# A helical minibinder against a Hyphomicrobiales cupin domain protein

Target, a cupin domain protein from Hyphomicrobiales: MKALLLSVALVAFSGAAWAQDTQQLQEPVVVQSEKLSWTPNRSLPKGVVSTSLLGESNKPGIYVRRHKFPANYRIPPHTHPDMEMVTVISGSLGVAKGEKYSMEPAAMLTAGGFFAMPAKTTHVVWTGPEETVIEVHSTSPTNIDYANPADDPRKAQ

Starting binder, 94 residues: DEKFDQAIKMIRKSIKLGSYGPMLEVIFEFLPKNVAENPEKLEKALEKLLKEVEEKLKNPEKLTKKQIKDLKKIRKQLKKLLKKARKEIKKQAQ

In silico complex, binder last:
């Protein structure tokens, strides 16, 4: 009740035509890595589990999540409608603009490594010889759009 | 040369874990394209990595069948690349 009234004061009519409807964090979010709840990610090729740290993929706001990839994994060519910011938590991640798994346009990242991918930019991702965990920040709603529709696991059941 | 150093570190990690996969495939496709730039640096790195993979294979009782297969594939790729580096060193010495 009191937090809702404060949120209305900060957002509602300062949210006139040009103010964005920005969800404001009301309470701190604090989580230890070992307490995270991982669920299969239906939007990625089989084998990835994911967890949301903040927000949701289908609601307006800031969306923070982690993905846990198997060793020796690939995401085929794809885009997102929004900019995507990625930090490697553990393991190793290759990323390349375009459709080829190649070091020439690529960055190869280990723990602490970071990249930002511009909106609507085709890229590929692969993982190294161990389980890899990344954290992803973006706005939402967001999505993954595969360059080849046959690669979309949501369409193959 | 940051990409070179990253590639060598990743090969070393893969030897430690006994794992060959897509990241090493990409690295082994990349490294030959740069052999002409500094083949002596590449030769030295490959010799060290070959020693590491041979040492790992000396104790196969500590390895799974999959790890042995992957380590042997890494060894084969390292030997192939080392041969290319040595050939380039001789060519540049002309």
């Amino acid at each position: 009740m009191k937090a809702l009234l404060l949120s209305v004061a900060l957002v509602a009519f300062s949210g006139a035509a040009w103010a964005q409807d920005t969800q404001q964090l009301q309470e701190p979010v604090v989580v230890q890595s070992e307490k995270l709840s991982w669920t299969p990610n239906r939007s990625l090729p089989k084998g990835v589990v994911s967890t949301s740290l903040l927000g949701e993929s289908n609601k307006p706001g800031i969306y923070v999540r982690r993905h846990k990839f198997p060793a020796n994994y690939r995401i085929p060519p794809h885009t997102h409608p929004d900019m995507e910011m990625v930090t490697v938590i553990s393991g190793s991640l290759g990323v390349a603009k375009g459709e080829k798994y190649s070091m020439e346009p690529a960055a190869m990242l280990t723990a602490g490594g970071f990249f930002a991918m511009p909106a609507k930019t085709t890229h590929v991702v692969w993982t190294g010889p161990e389980e890899t965990v990344i954290e992803v920040h973006s706005t939402s709603p967001t999505n993954i759009d595969y360059a080849n529709p046959a690669d979309d696991p949501r369409k193959a059941q | 040369d940051e990409k070179f150093d990253q590639a060598i570190k990743m090969i070393r990690k893969s030897i430690k874990l006994g794992s060959y996969g897509p990241m090493l495939e990409v690295i082994f496709e990349f490294l030959p394209k740069n052999v002409a730039e500094n083949p002596e640096k590449l030769e030295k790195a490959l010799e060290k990595l070959l020693k590491e993979v041979e040492e790992k294979l000396k104790n196969p009782e500590k390895l799974t069948k999959k790890q042995i297969k992957d380590l042997k594939k890494i060894r084969k790729q390292l030997k192939k690349l080392l041969k290319k580096a040595r050939k380039e060193i001789k060519k540049q010495a002309q």

The modelled site spanned target strands (Arg74, Leu93, Met108, Trp126, Thr127) and loops (Asn72, Ser92, Tyr101 to Glu104, Gly128 to Glu130). The binder covered it with helix 1, helix 2 and the loop between them. All structures and binding effects here were computed rather than measured.

Each candidate added mutations to the incumbent, the best binder so far, which was initially the starting design.

## Helix 1 and the connecting loop

The first candidate, Q6N/S19A, was predicted to bind much more loosely than the incumbent. Binder Gln6 had hydrogen-bonded to the backbone of target Met108, and binder Ser19 to target Asn72. Asparagine is shorter and alanine has no hydroxyl, so both bonds may have suffered, but no reliable pose emerged.

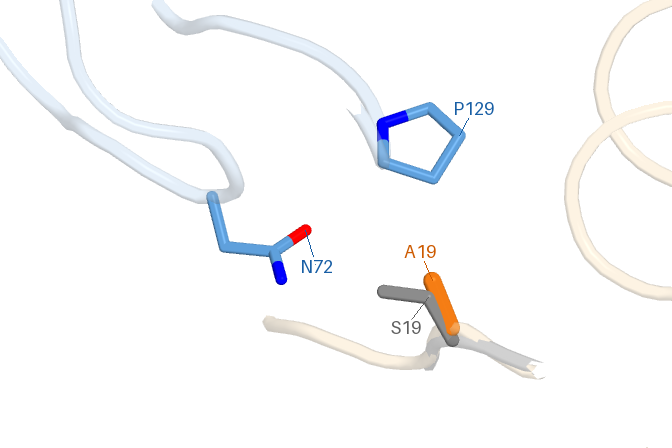
S19A laid onto the incumbent's pose near target Asn72 and Pro129, with the old side chain gray, the new one orange and target residues blue. Each close-up shows one of several predicted models, with close polar atoms joined by dashes; the text counts only contacts that most of the models share.

Q6M/S19V counted as a heavy loss for predicted binding. Its placement was also uncertain. Greasy side chains replaced the same hydrogen-bonding pair, presumably leaving the target's polar groups without partners.

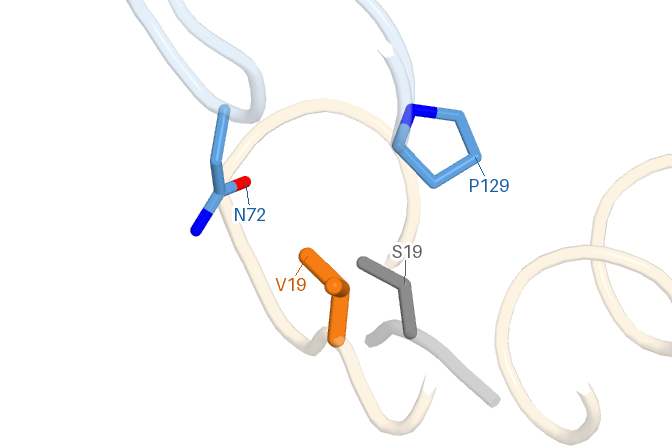
S19V beside target Asn72 and Pro129.

## The central patch and its borders

After K3H/M23R, the binder showed a large drop in computed affinity. Binder Lys3 had hydrogen-bonded to the target backbone at Met103, Glu104 and Ala106, which histidine might not reach. Binder Met23 had nestled against target Ser92, Leu93, Met108 and Trp126 to Gly128. No convincing complex formed in the model, plausibly because arginine brought charge into this largely nonpolar patch.

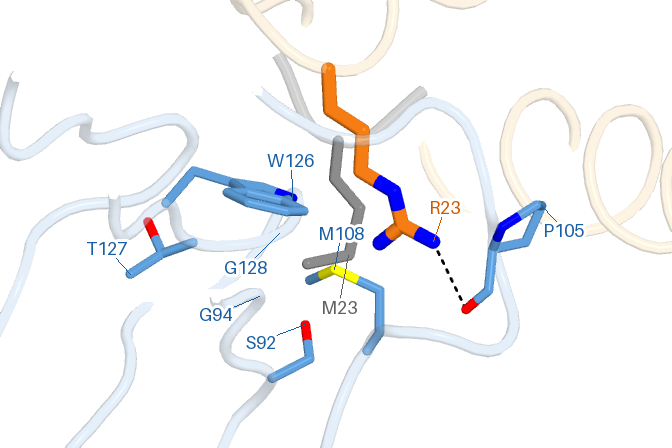
M23R among target Ser92, Met108, Trp126 and Thr127.

With Q6K/P22E, predicted affinity fell steeply. Lysine replaced the amide at binder position 6, and glutamate replaced a proline ring that had rested on target Asn72 and Arg74. A salt bridge to Arg74 was conceivable, but the model could not settle on a pose.

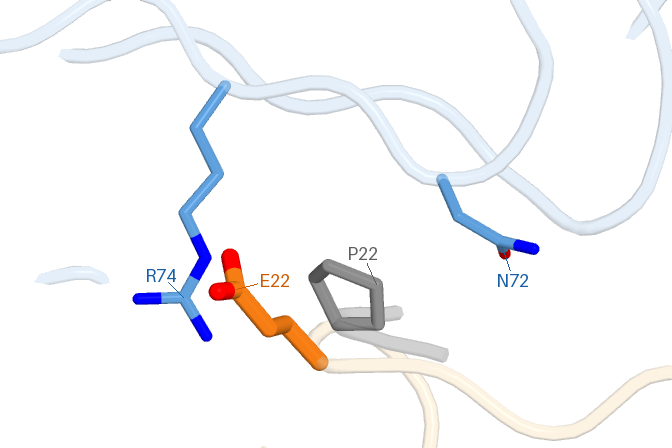
P22E laid onto the incumbent's pose beside target Asn72 and Arg74.

K13F/G21W gave a binder modelled as far weaker than the incumbent. Phenylalanine could not keep binder Lys13's salt bridge to target Glu130. Binder Gly21 had only grazed target Asn72, and tryptophan may have crowded or reshaped the loop. The docking was too uncertain to separate these explanations.

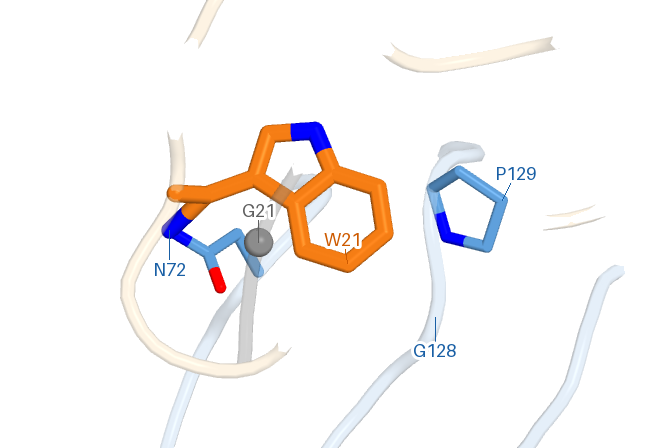
G21W near target Asn72, Gly128 and Pro129.

M23R/V26I was a major setback for predicted binding. Binder Val26 had sat against target Tyr101, Ser102, Met103 and Trp126, and isoleucine added only one carbon. With no dependable pose to inspect, the recurring arginine seemed the likelier cause, though neither mutation was tried alone.

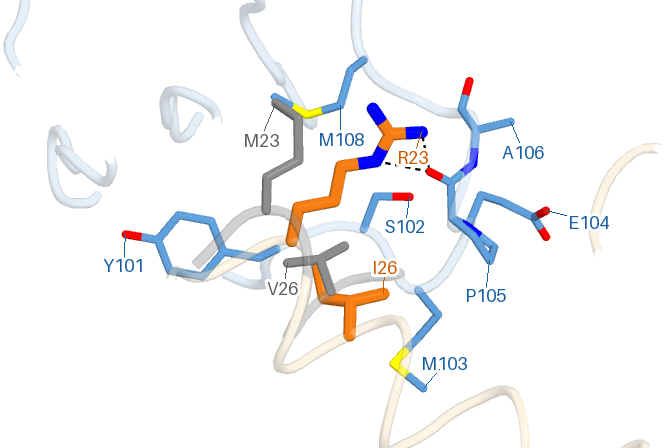
M23R/V26I with target Tyr101 to Ala106 and Met108.

After P22A/V26M, the binder showed a clear loss in computed affinity. Binder Ala22 still touched target Arg74 but lost Asn72, while binder Met26 kept target Tyr101, Ser102 and Trp126 but lost Met103. Binder Phe30 gained packing on target Glu104. The original compact side chains apparently fitted this surface better.

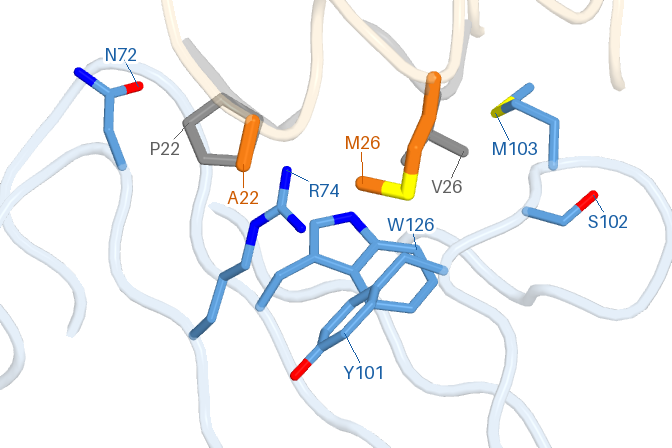
P22A/V26M with target Asn72, Arg74, Tyr101, Met103 and Trp126.

## The rim near target Asn72 and Met108

With S19L/Y20T, expected affinity fell sharply, and the binder could not be placed reliably. Leucine removed the binder hydroxyl facing target Asn72. Binder Tyr20 had only brushed that residue, although its ring may have supported the loop in a way threonine could not.

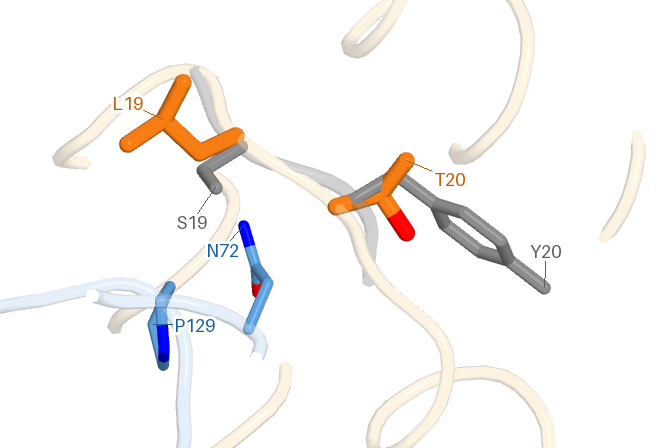
S19L/Y20T laid onto the incumbent's pose near target Asn72 and Pro129.

A7Q/Y20W produced a binder predicted to be much tighter than the incumbent. Binder Gln7 lightly touched target Met103 as well as the Met108 that alanine had skimmed, and binder Trp20, like tyrosine, scarcely met target Asn72. Elsewhere, binder Lys13 gained packing on target Glu130, and binder Pro22 on target Trp126. Binder Lys3 lost its bond to target Ala106, and binder Ile27 its packing on target Met108.

These contacts did not readily explain so large a gain, and neither mutation could be credited alone. Both were carried forward in the new incumbent.

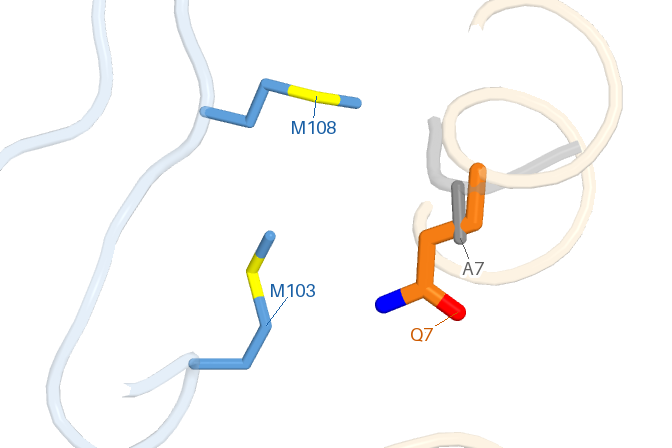
A7Q beside target Met103 and Met108.

## Helix 2 and the flanking target loops

P22E/F30N rated as a severe loss for predicted binding. Binder Pro22 had lain against target Asn72, Arg74 and Trp126, and binder Phe30 against target Met103 and Glu104. Trading both rings for polar side chains probably undermined packing at either end of this stretch, and the pose became doubtful.

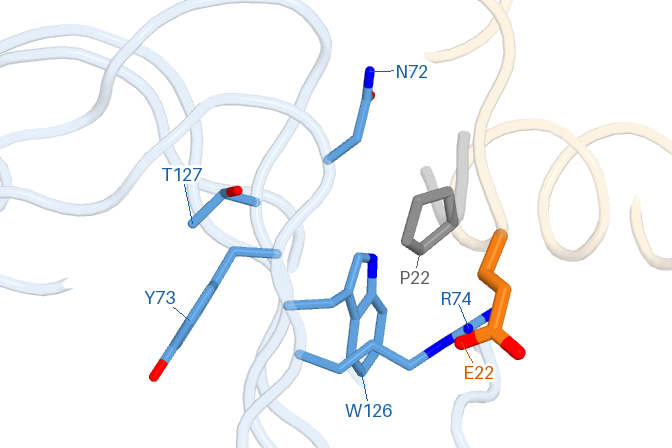
P22E laid onto the incumbent's pose near target Asn72, Arg74 and Trp126.

After L17D/E29I, computed affinity lay far below the incumbent's, with no well-defined complex. Binder Leu17 had covered target Pro129 and Glu130, so aspartate likely gave up nonpolar contact and set one acid beside another. Isoleucine also removed binder Glu29's charge near target Lys100, which it had touched only faintly.

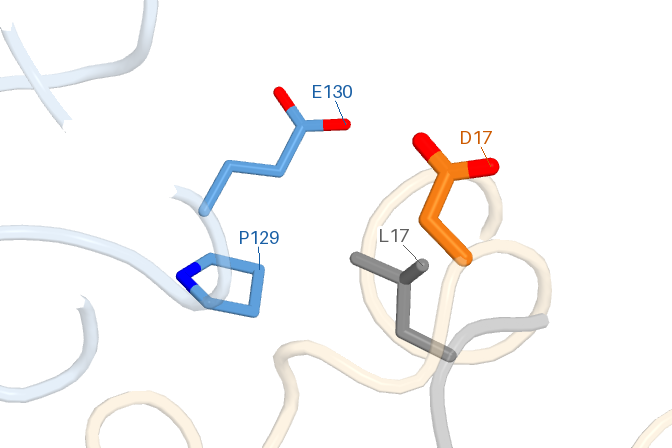
L17D laid onto the incumbent's pose beside target Pro129 and Glu130.

With S19L/V26T, predicted affinity fell a long way. Binder Thr26 kept valine's packing partners, whereas binder Leu19 lost the hydrogen bond to target Asn72 and merely skimmed that residue and Pro129. The contacts therefore pointed toward position 19.

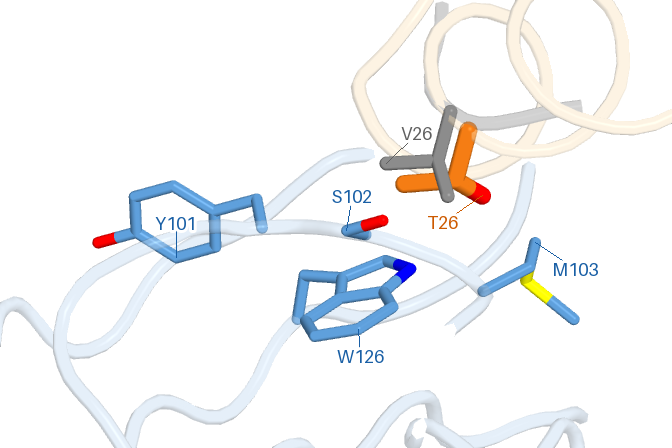
V26T among target Tyr101, Ser102, Met103 and Trp126.

V26T/E29Q yielded a binder predicted to be about as tight as the incumbent. Binder Thr26 lost target Ser102 but kept Tyr101, Met103 and Trp126, adding a hydrogen bond to the last. Binder Gln29 grazed only target Tyr101, and binder Gln6 lost packing on target Met108. Threonine, shaped much like valine, thus seemed tolerable, further implicating S19L in the preceding candidate. The incumbent stayed.

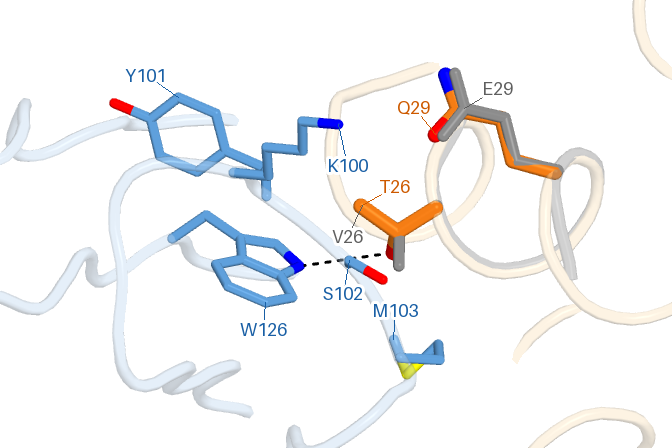
V26T/E29Q with target Lys100, Tyr101, Met103 and Trp126.

P22A/V26F came out as a large loss for modelled binding. No trustworthy pose was found. Alanine offered less surface to target Asn72, Arg74 and Trp126, and phenylalanine may have overfilled valine's place between target Tyr101, Met103 and Trp126.

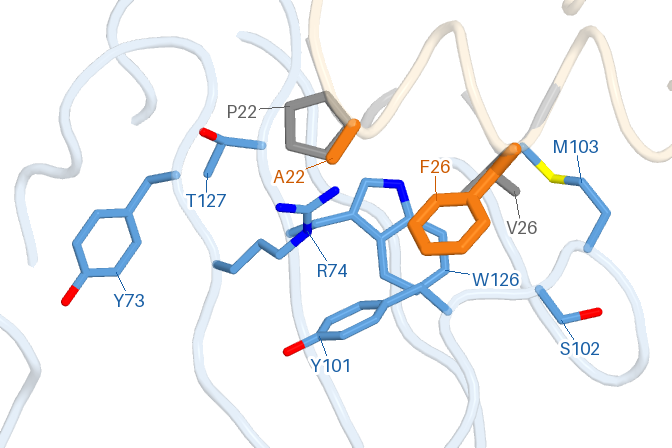
P22A/V26F laid onto the incumbent's pose near target Arg74, Tyr101, Met103 and Trp126.

After E25R/I27D, the binder showed a steep decline in predicted affinity. Binder Glu25 had formed a salt bridge with target Arg74, which arginine would be expected to repel. Aspartate put a charge where binder Ile27 had lightly met target Met103 and Met108. Either could explain the lack of a credible pose.

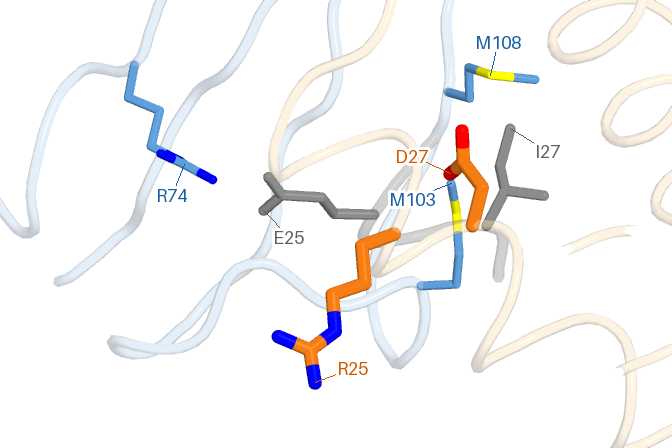
E25R/I27D laid onto the incumbent's pose with target Arg74, Met103 and Met108.

With F30W/P32S, predicted affinity rose clearly. Binder Trp30 lay on target Met103 and Glu104 as phenylalanine had, perhaps covering them more fully. Neither proline nor serine at binder position 32 made lasting target contact, though losing proline might have relaxed helix 2. Their contributions were not separated, and both entered the incumbent.

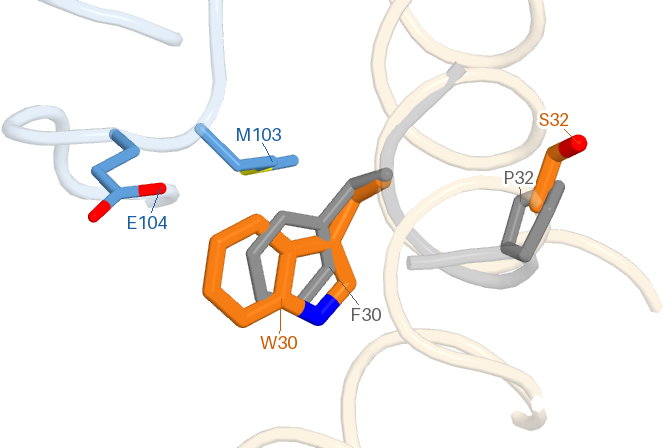
F30W/P32S with target Met103 and Glu104.

## The whole interface

The best design overall carried A7Q/Y20W/F30W/P32S and was predicted to bind far better than the start, with a confidently modelled interface. In that model, binder Glu29 formed a salt bridge with target Lys100, while binder Lys33 placed a like charge nearby.

Its sequence was: DEKFDQQIKMIRKSIKLGSWGPMLEVIFEWLSKNVAENPEKLEKALEKLLKEVEEKLKNPEKLTKKQIKDLKKIRKQLKKLLKKARKEIKKQAQ

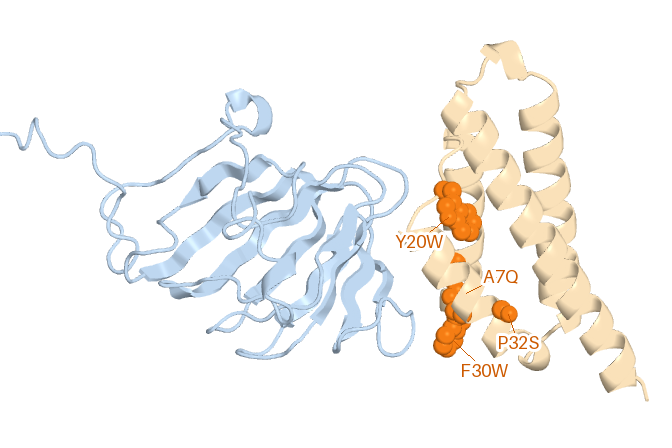
The whole final complex, with the target pale blue, the binder pale orange and side chains differing from the start as orange spheres.

Because mutations came in pairs, preferences at single positions remained inferences. The predictions favored a nonpolar center, with binder Met23 against target Leu93, Met108 and Trp126, and binder Met10 and Leu17 over target Pro129. They favored compact side chains beside target Trp126, namely proline at binder position 22 and valine or possibly threonine at 26. An aromatic ring at binder position 30 suited target Met103 and Glu104. The best design paired tryptophan there with Ser32, and also carried Gln7 and Trp20 at its rim.

Around that center, the predictions favored keeping polar partners: binder Gln6 for the target Met108 backbone, binder Ser19 for target Asn72, binder Lys13 for target Glu130, and binder Glu25 for target Arg74. They argued against charges at binder positions 17, 22, 23 and 27, bulk at 21 or 26, nonpolar replacements for Ser19, and a positive charge facing target Arg74.